Q: The target is a transcriptional regulator with an XRE-family helix-turn-helix domain, from Nocardiopsis, and this sequence may cover just one domain: MLTHRIDRNALRRTRERKGYSVPDLARRVGASAQHLYRIEWGQRQPSPRLYRALTEALEADEGDLLVPEPPQPPG

The starting design is an antibody Fv: VH: QVQLVQSGAEVKKPGSSVKVSCRASGGTFDDPRISWVRQAPGQGLEWMGGIDFLLGTAHYAQKFQGRVTITADASTSTAYMELSSLRSEDTAVYYCARRDPIYDSESNVYHYAMAYWGQGTLVTVSS VL: AIRMTQSPSSVSASVGDRVTITCRASQSIGHALAWYQQKPGKAPKLLIYSADLLLSGVPSRFSGSGSGTDFTLTISSLQPEDFATYYCQQRRGSLYTFGPGTKVDIK

Backbone model:
């Protein structure tokens, strides 16, 4: 189970750097284009298995597609 | 059926270069990634680098940066690995392997893995 | 670069034994790990991808587990054809690293 939310902006930027349209990425991971659009629009989160497939297809490092933990306040 | 067929064995002198080819047939996606992996006699597997056909970019392990050049010819579905300034410790079997989608029926998504390997090319560097 | 270690470096086992091989990454790689089997003179053969997913056609006695930095390959009941060297490989991002290998020999 994912412990952090996907960063929709990181997903979009990484997909665009790979040169994939949303339908291209959807085909590569076996998801519907509509589901990926909803994820990029912030309306859905991927299942843990779809998240793993996305990181593999995009060749992303672990955590690159997730919302970072907030920085701790100083002292 | 995906098949990766590599060029034949080579014997080289120190200081020279070798270029090994890997032709892919069968399968698959319009954007496969080919990796090169070597194995010295009696030793383990060592990833050298790979190439992403869509972006046209190669990635290299730091150890080989500057000595290895990986290229691809999409029109012939062939990847090449050239290793320069050969030394006796470069004697090894050189494999190509292709990253391909694998359907996971439990989750109905595709995952990616190096499922297809060439037969290997022995390169001998005699000192 | 991400360093991979494997334990043990070798094991002697009998047919029917349960064999467990561990692999550790120097930093978290999530589920980006594969396991390969290699017999002498042959190319490596993929067994497990994405840490715990069994490639179609690989016998069900093979299983993978773990995430993050610690991973395990298990052979539940060793068969004669399983005597080989086993490698883990981290696949985080676009730069890969193999573990040093674990040789499984007949006792």
């Amino acid at each position: 189970m994912l412990t952090h939310r996907i960063d929709r902006n990181a997903l979009r930027r990484t997909r665009e750097r790979k040169g994939y349209s949303v339908p291209d990425l959807a085909r590569r991971v076996g998801a519907s284009a509509q589901h990926l659009y909803r994820i990029e629009w912030g309306q859905r989160q991927p299942s843990p298995r779809l998240y793993r497939a996305l990181t593999e297809a995009l060749e992303a490092d672990e955590g690159d597609l997730l919302v970072p933990e907030p920085p701790q306040p100083p002292g | 059926q995906v098949q990766l067929v590599q060029s034949g064995a080579e014997v080289k002198k120190p200081g020279s270069s070798v270029k090994v080819s890997c032709r892919a047939s069968g399968g698959t996606f319009d954007d496969p990634r080919i990796s090169w992996v070597r194995q010295a006699p009696g030793q383990g597997l060592e990833w050298m680098g790979g190439i992403d056909f869509l972006l046209g970019t190669a990635h290299y392990a730091q150890k080989f940066q500057g000595r290895v050049t990986i290229t691809a010819d999409a029109s012939t579905s062939t990847a090449y690995m050239e290793l320069s300034s050969l030394r006796s410790e470069d004697t090894a079997v050189y494999y190509c392997a292709r990253r391909d989608p694998i359907y996971d029926s439990e989750s109905n998504v595709y995952h990616y893995a190096m499922a297809y390997w060439g037969q290997g090319t022995l390169v001998t560097v005699s000192s | 670069a991400i360093r991979m270690t494997q334990s043990p470096s070798s094991v002697s086992a009998s047919v029917g034994d349960r064999v467990t091989i561990t692999c550790r990454a120097s930093q978290s790689i999530g589920h980006a790990l594969a396991w390969y089997q290699q017999k002498p003179g042959k190319a490596p053969k993929l067994l497990i991808y994405s840490a715990d997913l069994l490639l179609s056609g690989v016998p069900s006695r093979f299983s993978g587990s773990g995430s993050g930095t610690d991973f395990t390959l298990t052979i539940s009941s060793l068969q004669p054809e399983d005597f080989a060297t086993y490698y883990c490989q981290q696949r985080r991002g676009s730069l890969y690293t193999f573990g040093p290998g674990t040789k499984v020999d007949i006792k």

How does it sit on the target?

A: Every structure and outcome here is a computed prediction, not a measurement. Residues are numbered sequentially along each chain.

The Fv covers a largely helical, highly charged surface. In CDR-H3, VH Val109, Tyr110, His111 and Tyr112 lie across a patch that includes target Val29, Leu50, Ala53, Glu56 and Ala57. Salt bridges surround it: VH Asp30 with target Arg28, VH Arg33 with target Glu59, VH Asp52 with target Lys18, and VH Asp104 with target Arg49. The VL loops gather around target Arg52 and reach target Asp61 and Glu62.

Q: Is a design with phenylalanine in place of VH Tyr112 worth synthesizing if I want tighter binding?

A: No, it is predicted to bind worse. The tyrosine hydrogen-bonds to the backbone of target Arg28 and lies against target Glu56 and Ala57, while its own backbone bonds to Glu56. The variant has no reliable pose. Phenylalanine keeps the ring but lacks the hydroxyl, which suggests that the bond to Arg28 helps anchor the loop.

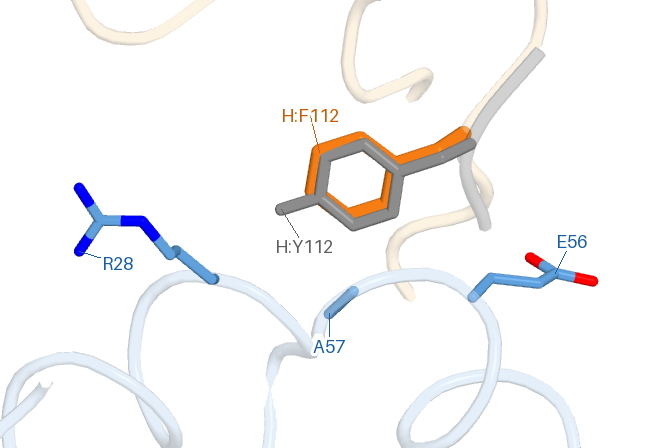
Phenylalanine in place of VH Tyr112, overlaid on the earlier pose near target Arg28, Glu56 and Ala57, with the old side chain gray, the new one orange and the target's residues blue. Only one of the repeated predictions is pictured each time, with dashes for its possible hydrogen bonds; the text counts only contacts that most of the models share.

Q: Does methionine in place of VH Arg99 tend to improve or spoil binding?

A: It tends to spoil it in the predictions. The arginine hydrogen-bonds to the backbone of target Glu56 and rests against target Glu59. Methionine is long and flexible too, but has neither a charge nor a hydrogen-bond donor in its side chain. The variant cannot be placed with confidence, so length alone seems insufficient.

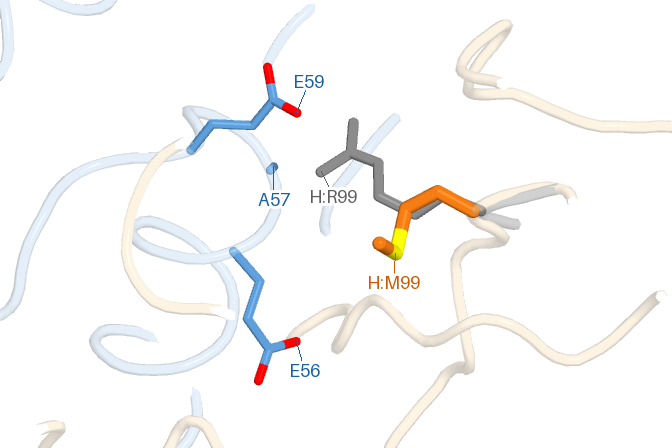
Methionine in place of VH Arg99, overlaid on the earlier pose beside target Glu56, Ala57 and Glu59.

Q: True or false: aspartate in place of VH Arg99 would boost affinity.

A: False; predicted affinity goes down, and the pose is again uncertain. Aspartate is short, cannot donate the bond to the target backbone, and brings negative charge toward target Glu56 and Glu59. Both replacements point to a need for a long, positive donor here.

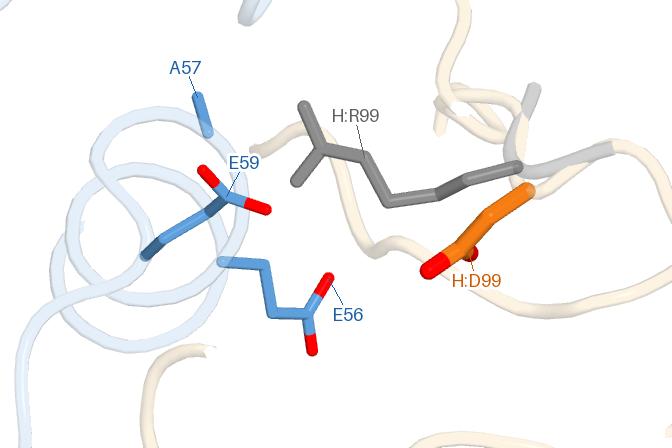
Aspartate in place of VH Arg99, superimposed on the earlier pose with target Glu56, Ala57 and Glu59.

Q: With threonine in place of VL Ser28, does the binder hold on any differently?

A: Not really; the modelled hold is about the same. The serine only grazes target Glu62, and the threonine makes no consistent contact, as might be expected at the rim. Elsewhere, VH His111 gains a contact with target Arg52, to no evident benefit. The change is not kept.

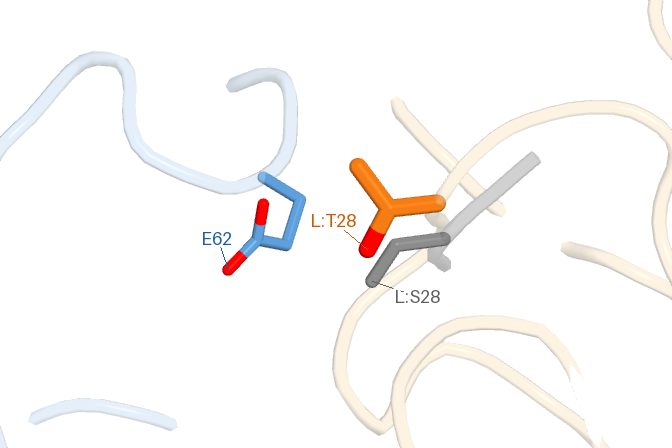
Threonine in place of VL Ser28, shown with target Glu62.

Q: Would proline in place of VL His31 be worth making?

A: No, binding is expected to weaken. The histidine leans against target Arg52, whereas the proline variant finds no dependable pose. Proline removes the imidazole ring and constrains the CDR-L1 backbone, and either effect could be responsible.

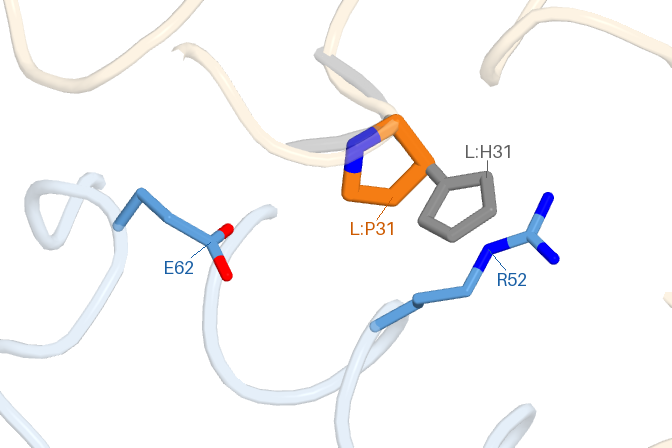
Proline in place of VL His31, overlaid on the earlier pose near target Arg52 and Glu62.

Q: Does arginine in place of VL Ser50 help or harm binding?

A: It is predicted to harm it. The serine hydrogen-bonds to target Arg52 and Glu56, and its backbone also bonds to Arg52. Arginine might in principle pair with Glu56, but no clear binding arrangement emerges. It is probably too bulky for this spot, and it puts a positive charge beside Arg52.

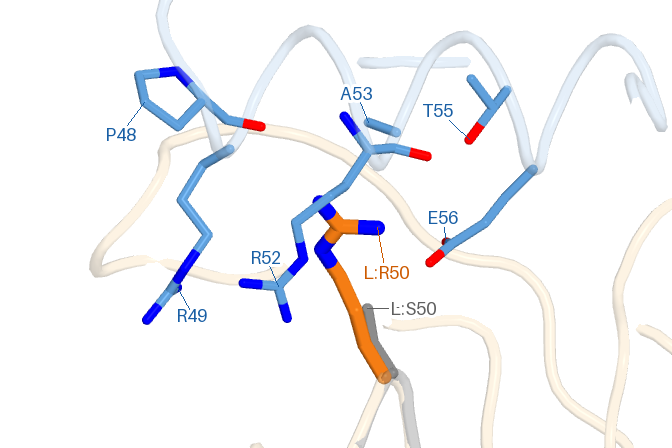
Arginine in place of VL Ser50, set onto the earlier pose among target residues including Arg49, Arg52 and Glu56.

Q: True or false: lysine in place of VH Asp52 raises affinity.

A: False; computed affinity falls. The aspartate pairs with target Lys18 but also sits near the like charge of target Glu59. Reversing the charge could suit Glu59, yet it sets a lysine against Lys18 and next to VH Arg33. The pose becomes uncertain, perhaps because too much positive charge collects there.

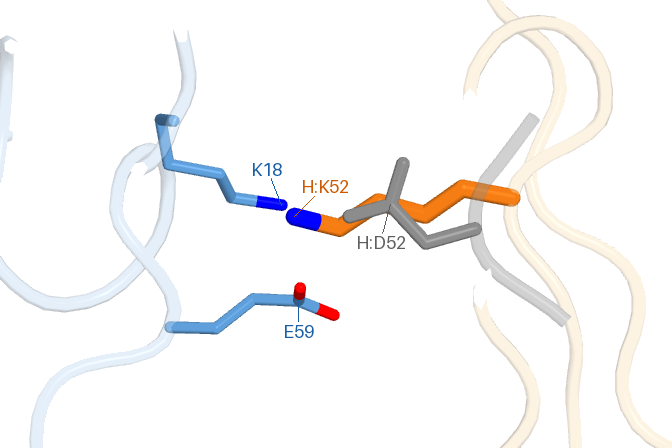
Lysine in place of VH Asp52, overlaid on the earlier pose with target Lys18 and Glu59.

Q: Does phenylalanine in place of VL Arg92 alter the binder's hold?

A: Yes, it loses hold in the model. The arginine lies along target Asp61 and Glu62, an acidic stretch of loop that suits a positive side chain. A nonpolar ring offers those carboxylates little, which may be why the variant has no trustworthy pose.

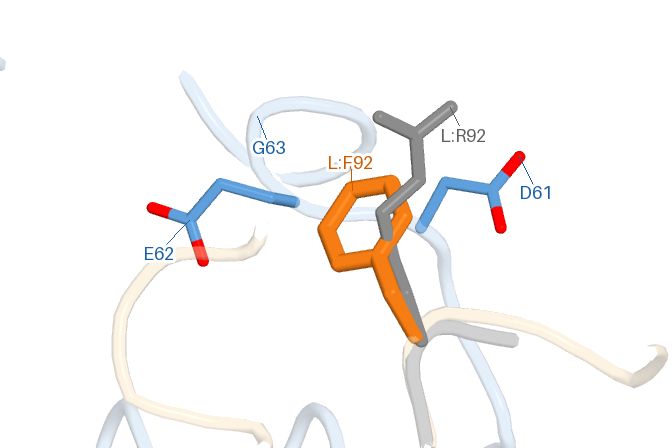
Phenylalanine in place of VL Arg92, superimposed on the earlier pose beside target Asp61, Glu62 and Gly63.

Q: Is glycine in place of VL Ser50 worth synthesizing?

A: No, the prediction is weaker binding, with the pose left in doubt. Glycine cannot crowd anything, but it gives up the hydroxyl that bonds to target Arg52 and Glu56, and it may loosen the loop. Being small is apparently not enough.

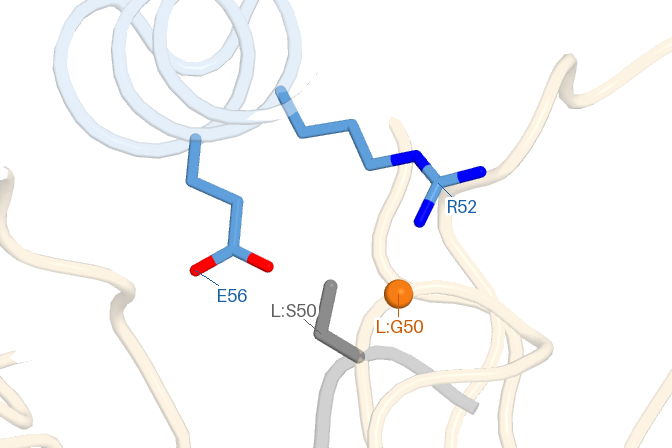
Glycine in place of VL Ser50, shown with target Arg52 and Glu56.

Q: Does serine in place of VH Asp30 tend to improve or spoil things?

A: It tends to spoil predicted binding. The aspartate forms a salt bridge with target Arg28, which a neutral serine cannot reproduce. No convincing pose results, suggesting that the negative charge helps secure CDR-H1.

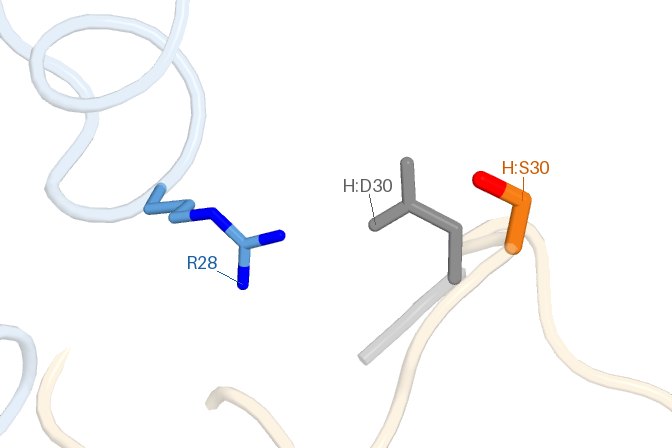
Serine in place of VH Asp30, shown with target Arg28.

Q: True or false: tyrosine in place of VL Arg92 boosts affinity.

A: False; modelled affinity drops. Tyrosine could offer a hydrogen bond to target Asp61 or Glu62, but like phenylalanine it leaves the placement unresolved. Both rings lack the arginine's charge and flexibility, which these acidic neighbors seem to prefer.

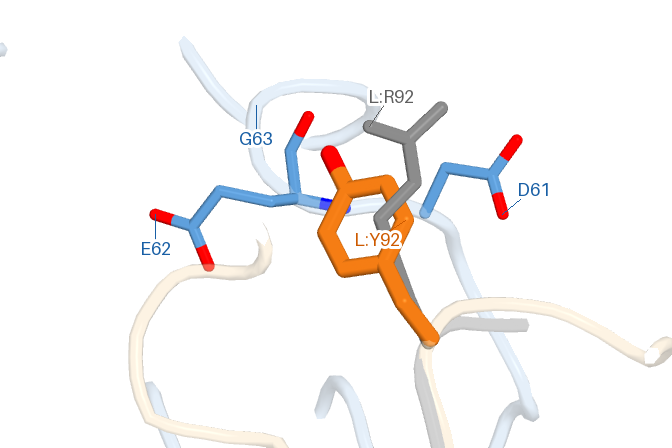
Tyrosine in place of VL Arg92, overlaid on the earlier pose near target Asp61, Glu62 and Gly63.

Q: If we put tyrosine in place of VL Leu53, is the grip any different?

A: Yes, it is predicted to weaken. The leucine only brushes target Arg49 and Arg52, and the variant yields no reliable pose. Such light contacts do not explain the loss, though a larger ring might disturb the salt bridges those arginines make.

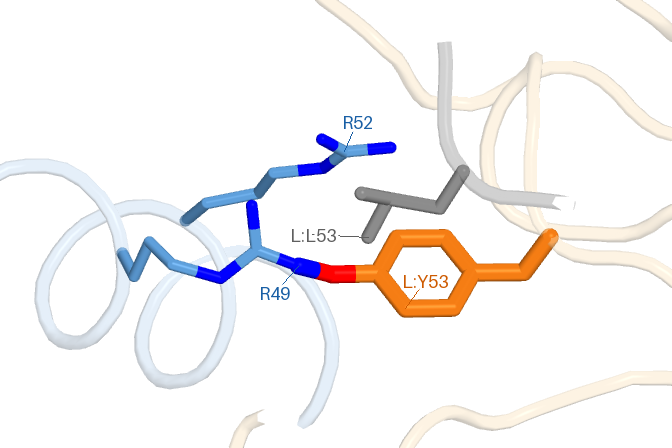
Tyrosine in place of VL Leu53, shown with target Arg49 and Arg52.

Q: Is lysine in place of VH Arg33 worth making for tighter binding?

A: Yes, likely worth it, since predicted binding improves. Lysine rests against target Glu59 and forms a salt bridge with it, just as arginine does. Elsewhere, VL Arg92 loses its contact with target Glu62. The contacts do not account for the gain, although the slimmer charged tip may fit more easily. This becomes the best design so far, and VH Lys33 is carried forward.

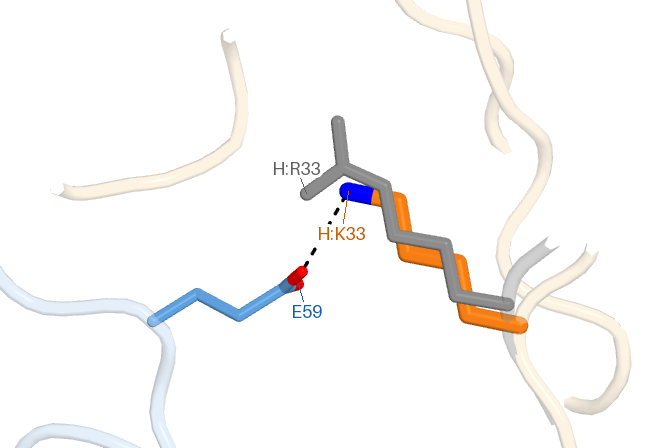
Lysine in place of VH Arg33, shown with target Glu59.

Q: On that design, does phenylalanine in place of VL Ser28 improve or spoil binding?

A: It seems to do neither in the predictions. The ring settles against target Glu62, which the serine hardly reaches, but a nonpolar contact with a charged residue at the rim probably earns little. The serine stays.

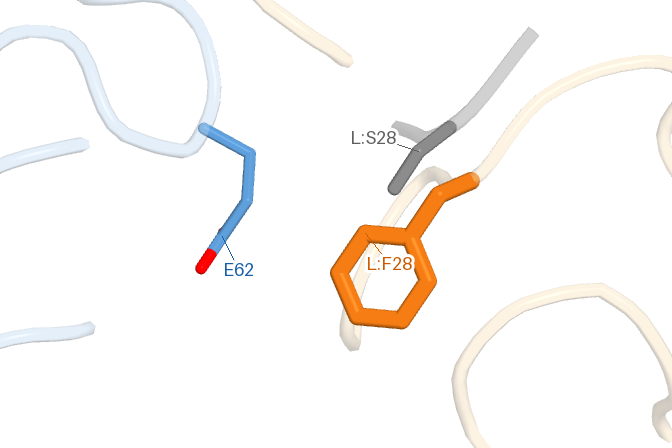
Phenylalanine in place of VL Ser28, shown with target Glu62.

Q: True or false: glutamine in place of VL Ser50 would increase affinity.

A: False; predicted affinity falls sharply against the best design so far, and no credible pose is found. Glutamine can hydrogen-bond, but it is probably too long to reproduce the serine's close bonds to target Arg52 and Glu56. Taken with arginine and glycine, this suggests the position needs both small size and a polar group.

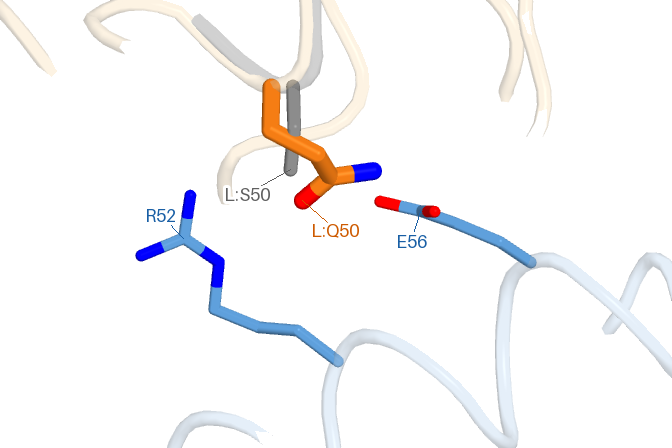
Glutamine in place of VL Ser50, overlaid on the earlier pose beside target Arg52 and Glu56.

Q: With serine in place of VL Ala32, does the binder hold on differently?

A: Yes, it is predicted to hold on far better. Neither residue makes lasting contact with the target, so the effect appears indirect. VL Arg91 now lies against target Glu59 and hydrogen-bonds to the backbone of target Ala60. Meanwhile, VH Asp52 loses its salt bridge with target Lys18, and VH Lys33 comes near that same positive residue. The new hydroxyl may shift the neighboring loops enough to outweigh those costs. The change is kept.

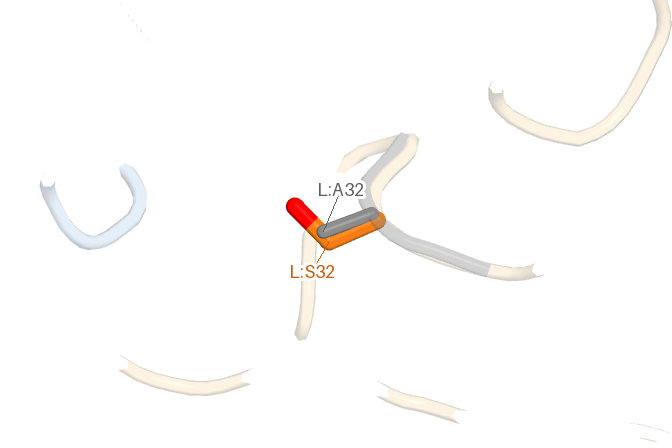
Serine in place of VL Ala32, with no target residue close enough to be drawn.

Q: Which design is best overall?

A: The one combining VH Lys33 and VL Ser32: VH: QVQLVQSGAEVKKPGSSVKVSCRASGGTFDDPKISWVRQAPGQGLEWMGGIDFLLGTAHYAQKFQGRVTITADASTSTAYMELSSLRSEDTAVYYCARRDPIYDSESNVYHYAMAYWGQGTLVTVSS VL: AIRMTQSPSSVSASVGDRVTITCRASQSIGHSLAWYQQKPGKAPKLLIYSADLLLSGVPSRFSGSGSGTDFTLTISSLQPEDFATYYCQQRRGSLYTFGPGTKVDIK

It is predicted to bind far better than the start, with moderate confidence in the interface. CDR-L3 is more engaged: VL Arg92 forms a salt bridge with target Asp61, the backbone of VL Gly93 bonds to the same residue, and VL Ser94 bonds to target Glu59. VH Asp30 now pairs with target Arg27 instead of Arg28.

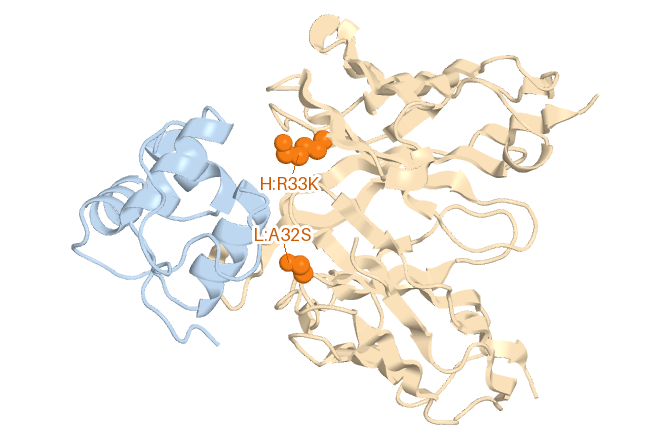
The whole final complex, with the target pale blue, the binder pale orange and the side chains that differ from the start as orange spheres.

Q: So what does this target want from a binder?

A: The predictions favor a CDR-H3 that covers the helical patch, with tyrosine at VH 112 and arginine at VH 99 donating hydrogen bonds to the target's backbone. Around target Arg52 and Glu56, they favor a small hydroxyl side chain at VL 50, with VL His31 and Leu53 retained.

They also favor matched charges: aspartate at VH 30 for target Arg27 or Arg28, lysine at VH 33 for target Glu59, and arginine at VL 92 for target Asp61. Serine at VL 32 helps from behind the contact surface, while VL 28 appears to matter little.

They argue against removing those hydrogen-bond donors, reversing the charge at VH 52 or VH 99, putting aromatic rings at VL 92, introducing proline at VL 31, and making VL 50 either larger or smaller.